# Designing a minibinder against an SseB C-terminal domain protein

The target is the enhanced serine sensitivity protein SseB C-terminal domain-containing protein from Nocardia.

Target sequence: MTSPDNEFERLLSEAQAGRVSADDLLSAMRDQIAYVPVGADSVSNAAATFTTTEIDGARYVPAYSSEEQLVLTAGEVPRIRIPVRQLAELLPPQVGIALNWRAQAPGLPIMPSGVGILRGASNEVTSGSEVRIGEPARRPEEFLNTLSRNLASIRSVKSARFGLVQVGDSQPVFVVGVDESEQTQSSRSKIADLITRSSSAFPLEFQVQTYFLDANGDDGFRQQIVSLPMVYQAN

Starting binder: SDFTIRTRVDSNGNLHIEVTFEDDDLVIEFRRVPGEGVEVSAYKEDGKVVVELEFEDRRITYIFDLERKEITVRVEDLDDQ

Structure prediction before any mutation:
């Protein structure tokens, strides 16, 4: 049994005092061990059943910074011992974690969006996707020069733009935004294959994705892509 | 029908699954790393909402007991049953 003066409780105390940013707190808590009440059948089955409480219209699972805090608050109930990150990975979306709910130790409700960050799932995107688009710190100039020459061989490409895209906390990817005069699947396949082959010839920092400007209509992602620098333009 | 399921794949390949249960004013949105061959099923039974995500190597089942305010998570390996 770990002492209640452990690192987890120190982190929670600093967060409650406002001395730690939300991002730093979530990152630091990820590997801390939580003690979580579960239903009796959870111990004997391949399933875990969590009680929930409702805070401001969202569901939260109570979790505790130590076995002592759990027992003092909820009594001698079945429980699991699990890293906070792994608890976040088990829980369905839209469910938060209420750390030290009604306990004596410092408490913190983690909203469902914060639980998403705890998963470390760089591919998880909330409604109204947060998209960051810009120029990479290091432009892959040899790739871009090769790409520009290769795109000139495809008559249906009017222009191409290049940048770095990150959706939420996902791994960034390079994007090649293509403006096309012919919007057939055959033409698009040729363009995408060419971009993939061009990128595979170089040791690039990020994977390259192709985005066709007219494929998904007028959305916010398209508007951001058209603001990127042009790397190819047909006459 | 008591529910609808909408899915889409964004430009980064992330799968978005939205399950809406109109009678309960409940919307459950799953945003997971893309997995080829994921199948989604949902149903209601005896006051519980069940959502199953089946991948090639495992099945994840979420059971929302709205009356008891409980969530059950089950993970089943399909390769090594």
């Amino acid at each position: 049994m770990t002492s209640p003066d452990n690192e987890f409780e120190r982190l929670l105390s600093e967060a409650q005092a406002g001395r730690v940013s939300a991002d730093d707190l979530l990152s630091a808590m990820r590997d801390q061990i939580a003690y979580v009440p579960v239903g009796a059948d959870s111990v004997s089955n391949a399933a875990a059943t969590f009680t929930t409480t409702e805070i401001d219209g969202a569901r939260y699972v109570p979790a505790y910074s130590s076995e002592e805090q759990l027992v003092l608050t909820a009594g001698e109930v079945p429980r699991i011992r699990i890293p906070v990150r792994q608890l976040a990975e088990l829980l369905p979306p839209q469910v938060g974690i209420a750390l030290n709910w009604r306990a004596q130790a410092p408490g913190l409700p983690i909203m469902p969006s914060g639980v998403g960050i705890l998963r470390g799932a760089s591919n998880e995107v909330t409604s109204g996707s947060e998209v960051r688009i810009g120029e990479p710190a290091r432009r892959p100039e040899e790739f871009l020069n090769t790409l520009s020459r290769n795109l000139a061989s495809i008559r249906s490409v009017k222009s191409a733009r290049f940048g770095l895209v990150q959706v939420g906390d996902s791994q960034p990817v390079f994007v090649v935004g293509v403006d096309e005069s012919e919007q057939t699947q055959s033409s698009r396949s040729k363009i995408a294959d060419l971009i993939t082959r061009s990128s595979s010839a170089f040791p690039l920092e990020f994977q390259v994705q192709t985005y066709f400007l007219d494929a998904n209509g007028d959305d916010g992602f398209r508007q951001q892509i058209v603001s990127l620098p042009m790397v190819y333009q047909a006459n | 029908s008591d529910f609808t399921i909408r899915t889409r794949v964004d430009s980064n390949g992330n799968l978005h699954i939205e399950v809406t249960f109109e009678d309960d004013d409940l919307v459950i949105e799953f945003r997971r790393v893309p997995g080829e061959g994921v199948e989604v099923s949902a149903y209601k039974e005896d006051g519980k909402v069940v959502v199953e995500l089946e991948f090639e190597d495992r099945r994840i089942t979420y059971i929302f007991d709205l009356e008891r305010k409980e969530i059950t998570v089950r993970v089943e390996d399909l390769d090594d049953q």

Every structure and every change in binding described here comes from computation, not measurement.

## 1. Arg32Pro, Glu70Lys and Ile71Glu

Together, these changes to the binder likely disfavor complex formation. Neither the starting design nor this variant settles into a reliable pose, so there are no contacts to explain the difference. The starting sequence remains the working design.

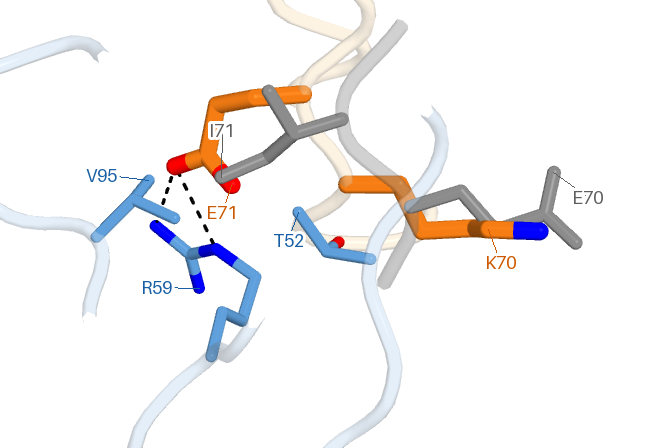
Ile71Glu and Glu70Lys near target Thr52, Arg59 and Val95, with old side chains overlaid in gray, new ones in orange and target residues in blue. Each close-up shows one of several predicted models, with close polar atoms joined by dashes; a bond that most other predictions lack is treated as absent in the text.

## 2. Glu29Lys and Tyr62Leu

Predicted binding deteriorates after Glu29Lys and Tyr62Leu. One reverses a charge on the binder's third strand, and the other removes an aromatic ring from its sixth. The placement on the target is still uncertain, so the cause is unclear. Neither is kept.

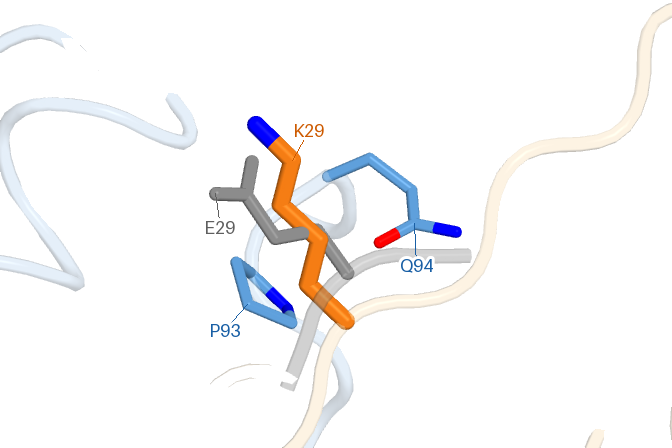
Glu29Lys beside target Pro93 and Gln94.

## 3. Val9Ile and Ile28Phe

The computed effect of Val9Ile and Ile28Phe is positive. A credible pose now appears, with Ile9 on the binder's first strand resting against target Phe221, and Phe28 on the third grazing target Gln94. Both changes add hydrophobic bulk, and isoleucine's extra carbon may help it reach the target's ring, though either could be responsible. This becomes the working design.

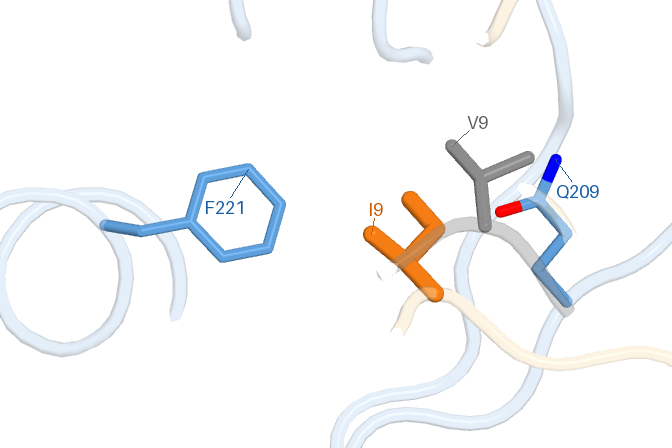
Val9Ile with target Gln209 and Phe221.

## 4. Asn12Tyr and Glu29Phe

This pair likely disfavors complex formation. In the working design, loop residue Asn12 brushes target Val125, and Glu29 lies at the edge of target Pro93 and Gln94. With rings at both positions, the pose is no longer well defined. There may be too little room for one of them, and both are dropped.

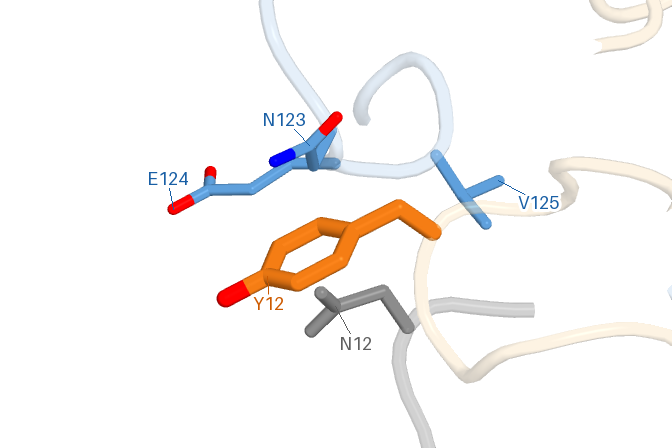
Asn12Tyr, overlaid on the earlier pose, near target Asn123, Glu124 and Val125.

## 5. Ile5Tyr, Ser11Ala and Val49Pro

Modelled binding improves after these three changes. None of the positions touches the target consistently, before or after, but the binder shifts. Its Phe28 takes over from Phe30 against target Pro93, and its Tyr62 gains packing with target Leu91. The benefit seems indirect and cannot be assigned to one change. All three enter the working design.

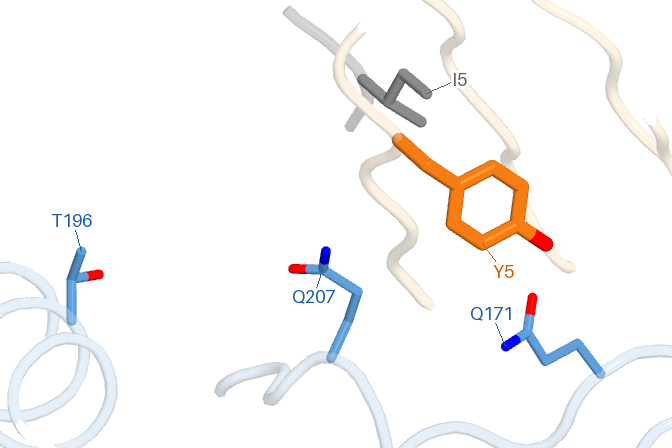
Ile5Tyr with target Gln171, Thr196 and Gln207.

## 6. Arg8Lys and Tyr62Arg

The predicted effect of Arg8Lys and Tyr62Arg is strongly negative, and the binder loses its defined pose. Arg8 had no stable contact, whereas Tyr62 hydrogen-bonded to the backbone of target Leu90 and lay against Leu91 and Pro92. That makes position 62 the likelier cause: arginine can donate a hydrogen bond, but it brings charge and flexibility to a nonpolar patch. The working design stands.

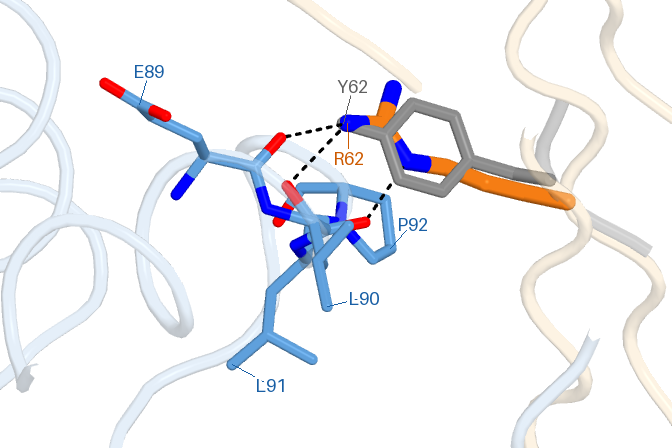
Tyr62Arg with target Glu89, Leu90, Leu91 and Pro92.

## 7. Arg6Thr, Arg8Asn and Lys69Tyr

These changes likely leave complex formation about as it was. Neither arginine held a lasting contact, while Thr6 now meets target Arg188, and Asn8 touches target Tyr211 and hydrogen-bonds to Asn216. Tyr69 keeps the main-chain hydrogen bonds that Lys69 made with target Thr52. The added contacts bring no clear predicted gain, and the variant is set aside.

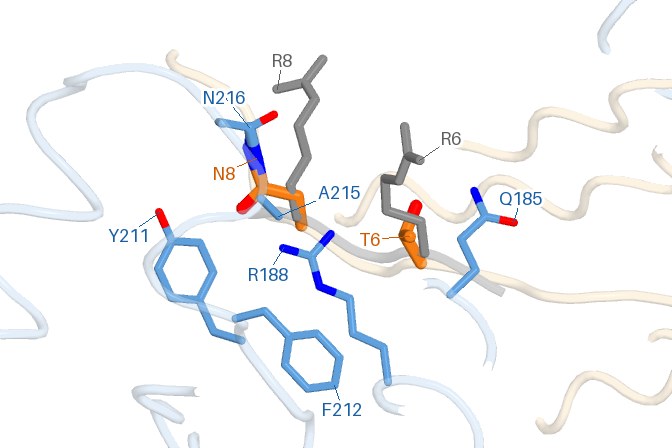
Arg8Asn and Arg6Thr with target Gln185, Arg188, Tyr211, Phe212, Ala215 and Asn216.

## 8. Val33Lys and Tyr62Met

Predicted binding deteriorates sharply after Val33Lys and Tyr62Met, and no dependable pose remains. Loop residue Val33 only skimmed target Asn123, so the loss of Tyr62 is again the main suspect. Methionine is hydrophobic, but it offers neither a flat ring for target Leu91 and Pro92 nor a donor for the Leu90 backbone. The new lysine could also contribute, and neither change is kept.

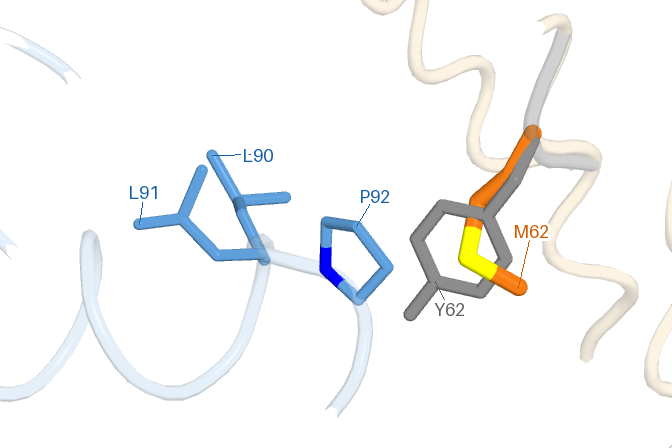
Tyr62Met, overlaid on the earlier pose, with target Leu90, Leu91 and Pro92.

## 9. Glu29Asp

The computed effect of Glu29Asp is positive. Glu29 leaned on target Gln94, whereas Asp29 hydrogen-bonds to it through the binder's main chain. Elsewhere, binder Phe30 regains target Pro93, and binder Asn14 packs against target Val125 and bonds to its backbone. The charge is unchanged, so the shorter side chain probably lets this strand sit more comfortably. Asp29 joins the working design.

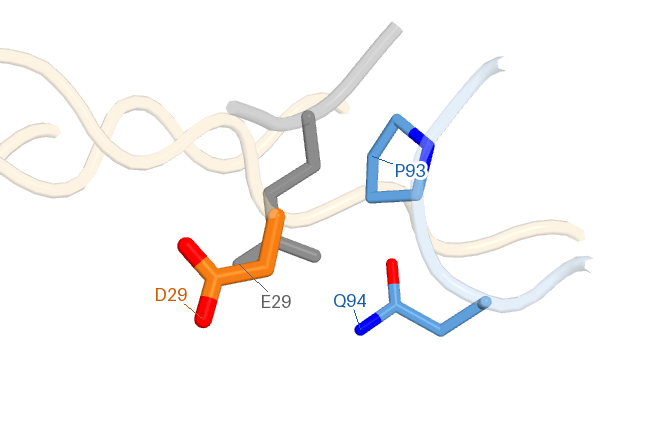
Glu29Asp beside target Pro93 and Gln94.

## 10. Val19Ile and Tyr62Trp

Val19Ile with Tyr62Trp likely favors complex formation. Position 19, on the second strand, has no steady contact in either form. Trp62 preserves tyrosine's hydrogen bond to the target Leu90 backbone and extends the packing from Leu91 and Pro92 to Pro93. An indole suits this spot, combining a donor with a broader face for the prolines, although Ile19 may help from within the fold.

The pose also shifts. Binder Tyr5 now lies against target Asp169 and Ser170 and pairs backbones with Gln171, while the Asn14 and Phe30 contacts just gained are lost. Both changes are carried forward.

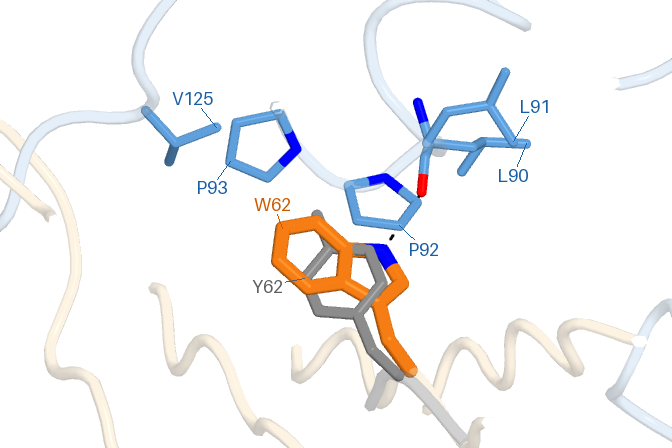
Tyr62Trp with target Leu90, Leu91, Pro92, Pro93 and Val125.

## 11. Glu18Arg and Leu66Val

Modelled binding falls steeply after Glu18Arg and Leu66Val. Position 18 has no regular partner either way, and shortening loop residue 66 removes only a glancing contact with target Arg59. The larger difference is on the binder's first strand, which moves toward target Gln209 as Tyr5 loses Asp169 and Gln171. The local contacts do not explain that movement. The working design is retained.

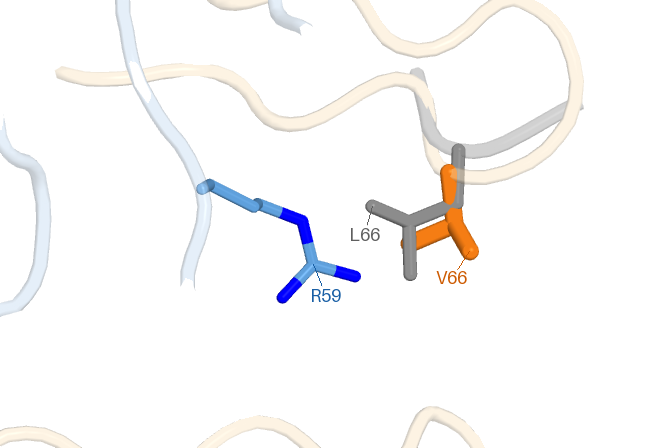
Leu66Val near target Arg59.

## 12. Asp29Glu

The predicted effect of Asp29Glu is strongly negative. In the working design, Asp29 sits near target Glu124, an apparently unfavorable pairing of like charges. Glu29 leaves that pairing but only grazes target Pro93 and Gln94, and the binder shifts, costing Tyr5 its hold on target Asp169 and Gln171 and Thr7 its packing with Val165. One extra methylene seems enough to disturb a distant part of the interface. Asp29 stays.

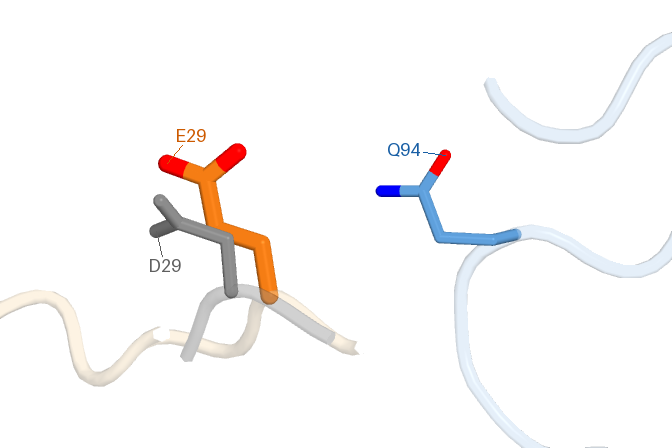
Asp29Glu beside target Gln94.

## 13. Asp29Glu, Val33Pro and Lys69Gly

This combination likely disfavors complex formation, and the binder adopts a different pose. Glu29 rests on target Gln94. Val33 had packed against target Thr126 and paired backbones with Ser127, whereas Pro33, which has no amide hydrogen, loses these contacts and touches Glu124. Gly69 retains the bonds to target Thr52. Glu29 and Pro33 are the more plausible causes, and none of the three is kept.

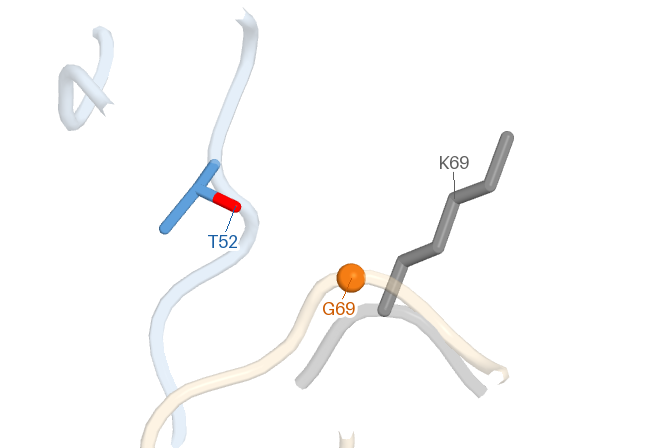
Lys69Gly with target Thr52.

## 14. Leu26Phe

Predicted binding remains comparable after Leu26Phe. Leu26, on the third strand, was just within reach of target Arg59 and Gln94. The ring packs against Arg59, and binder Phe28 gains target Pro92. However, binder Arg31, Glu36 and Glu39 lose hydrogen bonds to target Ser127, Gly128 and Ser129, respectively. The gains and losses appear to cancel, so the working design keeps leucine.

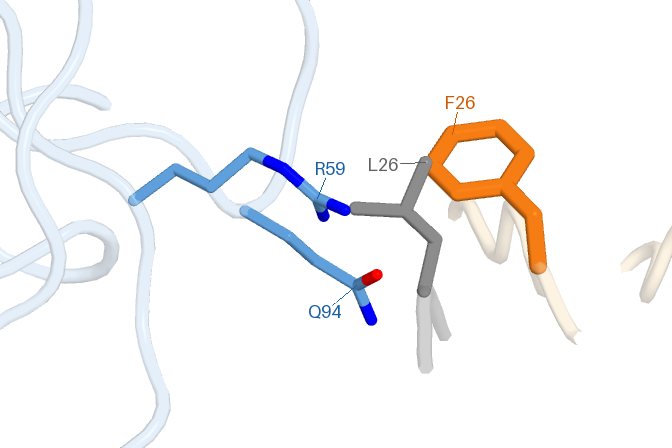
Leu26Phe with target Arg59 and Gln94.

## 15. Lys69Gly and Asp80Asn

The computed effect of Lys69Gly and Asp80Asn is neutral. Position 80, near the binder's C-terminus, makes no consistent contact in either form. Gly69 hydrogen-bonds to target Thr52 just as lysine and tyrosine did, suggesting that this seventh-strand position contributes mainly through its backbone. The working design is unchanged.

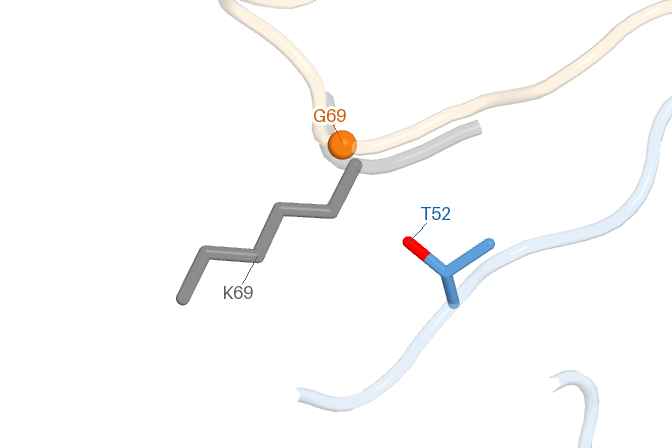
Lys69Gly beside target Thr52.

## 16. Pro34Arg and Glu70Leu

These two changes likely disfavor complex formation by a wide margin. Pro34 sat against target Asp218, and Arg34, despite its complementary charge, leaves it and merely brushes Gln207. Leu70 adds target Thr51 to the Thr49 contact that glutamate made, but the pose shifts and binder Tyr5 loses target Asp169, Ser170 and Gln171. Proline may be needed to shape its loop, though the two effects cannot be separated. Both are discarded.

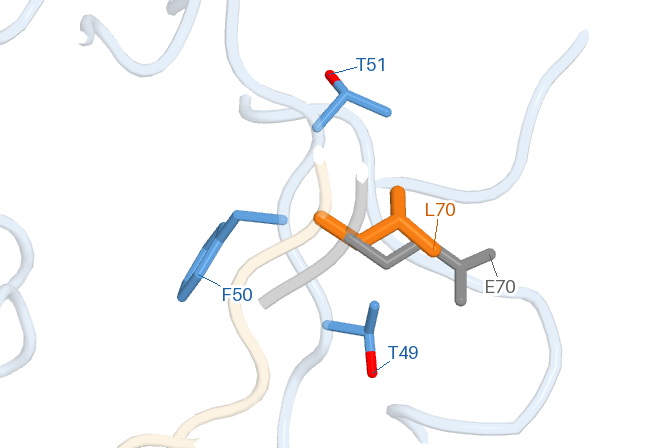
Glu70Leu with target Thr49, Phe50 and Thr51.

## 17. Asp2Leu, Asp25Gly and Asp29Glu

Modelled binding deteriorates markedly after these changes. Positions 2 and 25 have no stable contacts before or after. Glu29 again moves from target Glu124 to the fringe of Pro93 and Gln94, and binder Tyr5 lets go of target Asp169, Ser170 and Gln171. New packing elsewhere, including binder Leu15 on target Gln209, does not compensate. This resembles Asp29Glu alone, which could account for the result. The variant is not kept.

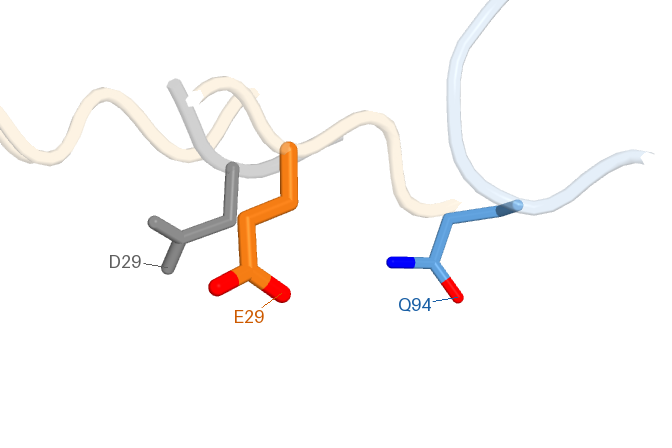
Asp29Glu near target Gln94.

## What this target wants from a binder

The best design is variant 10, which carries Ile5Tyr, Val9Ile, Ser11Ala, Val19Ile, Ile28Phe, Glu29Asp, Val49Pro and Tyr62Trp. It has a confidently modelled interface and is predicted to bind far better than the start.

Final binder: SDFTYRTRIDANGNLHIEITFEDDDLVFDFRRVPGEGVEVSAYKEDGKPVVELEFEDRRITWIFDLERKEITVRVEDLDDQ

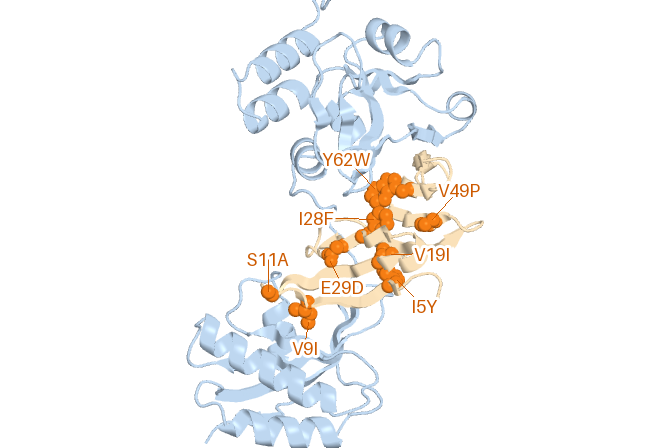
The final complex, with the target pale blue, the binder pale orange and side chains that differ from the start as orange spheres.

The predictions favor hydrophobic side chains on two target patches. Around target Leu90 to Pro93, binder position 62 does best with an aromatic hydrogen-bond donor, tryptophan or tyrosine, with Phe28 and Phe64 alongside. Every variant with leucine, methionine or arginine at 62 fares worse, though each carries a second change. On the patch formed by target Val131, Val167, Val175 and Phe221, the aliphatic binder residues Ile9, Leu15 and Ile17 supply much of the packing.

The modelled interface also relies on main-chain hydrogen bonds. Binder residues 69, 71, 73 and 75 pair with target Thr52, Phe50, Ala48 and Ala46, and the side chain at 69 can vary widely. Binder residues 31, 33, 36 and 38 bond to the target loop from Thr126 to Gly128, with a salt bridge from Arg31 to target Glu124 nearby. Binder Tyr5 and the small, polar Thr7 hold target Ser170 and Gln171.

At binder position 29, the predictions favor the short aspartate over glutamate, the clearest preference shown by a single change. They argue, less firmly, against putting proline at 33 or removing it from 34. They also count against changes that pull Tyr5 off its target loop, a loss that repeatedly accompanies much weaker predicted binding even when new contacts form elsewhere.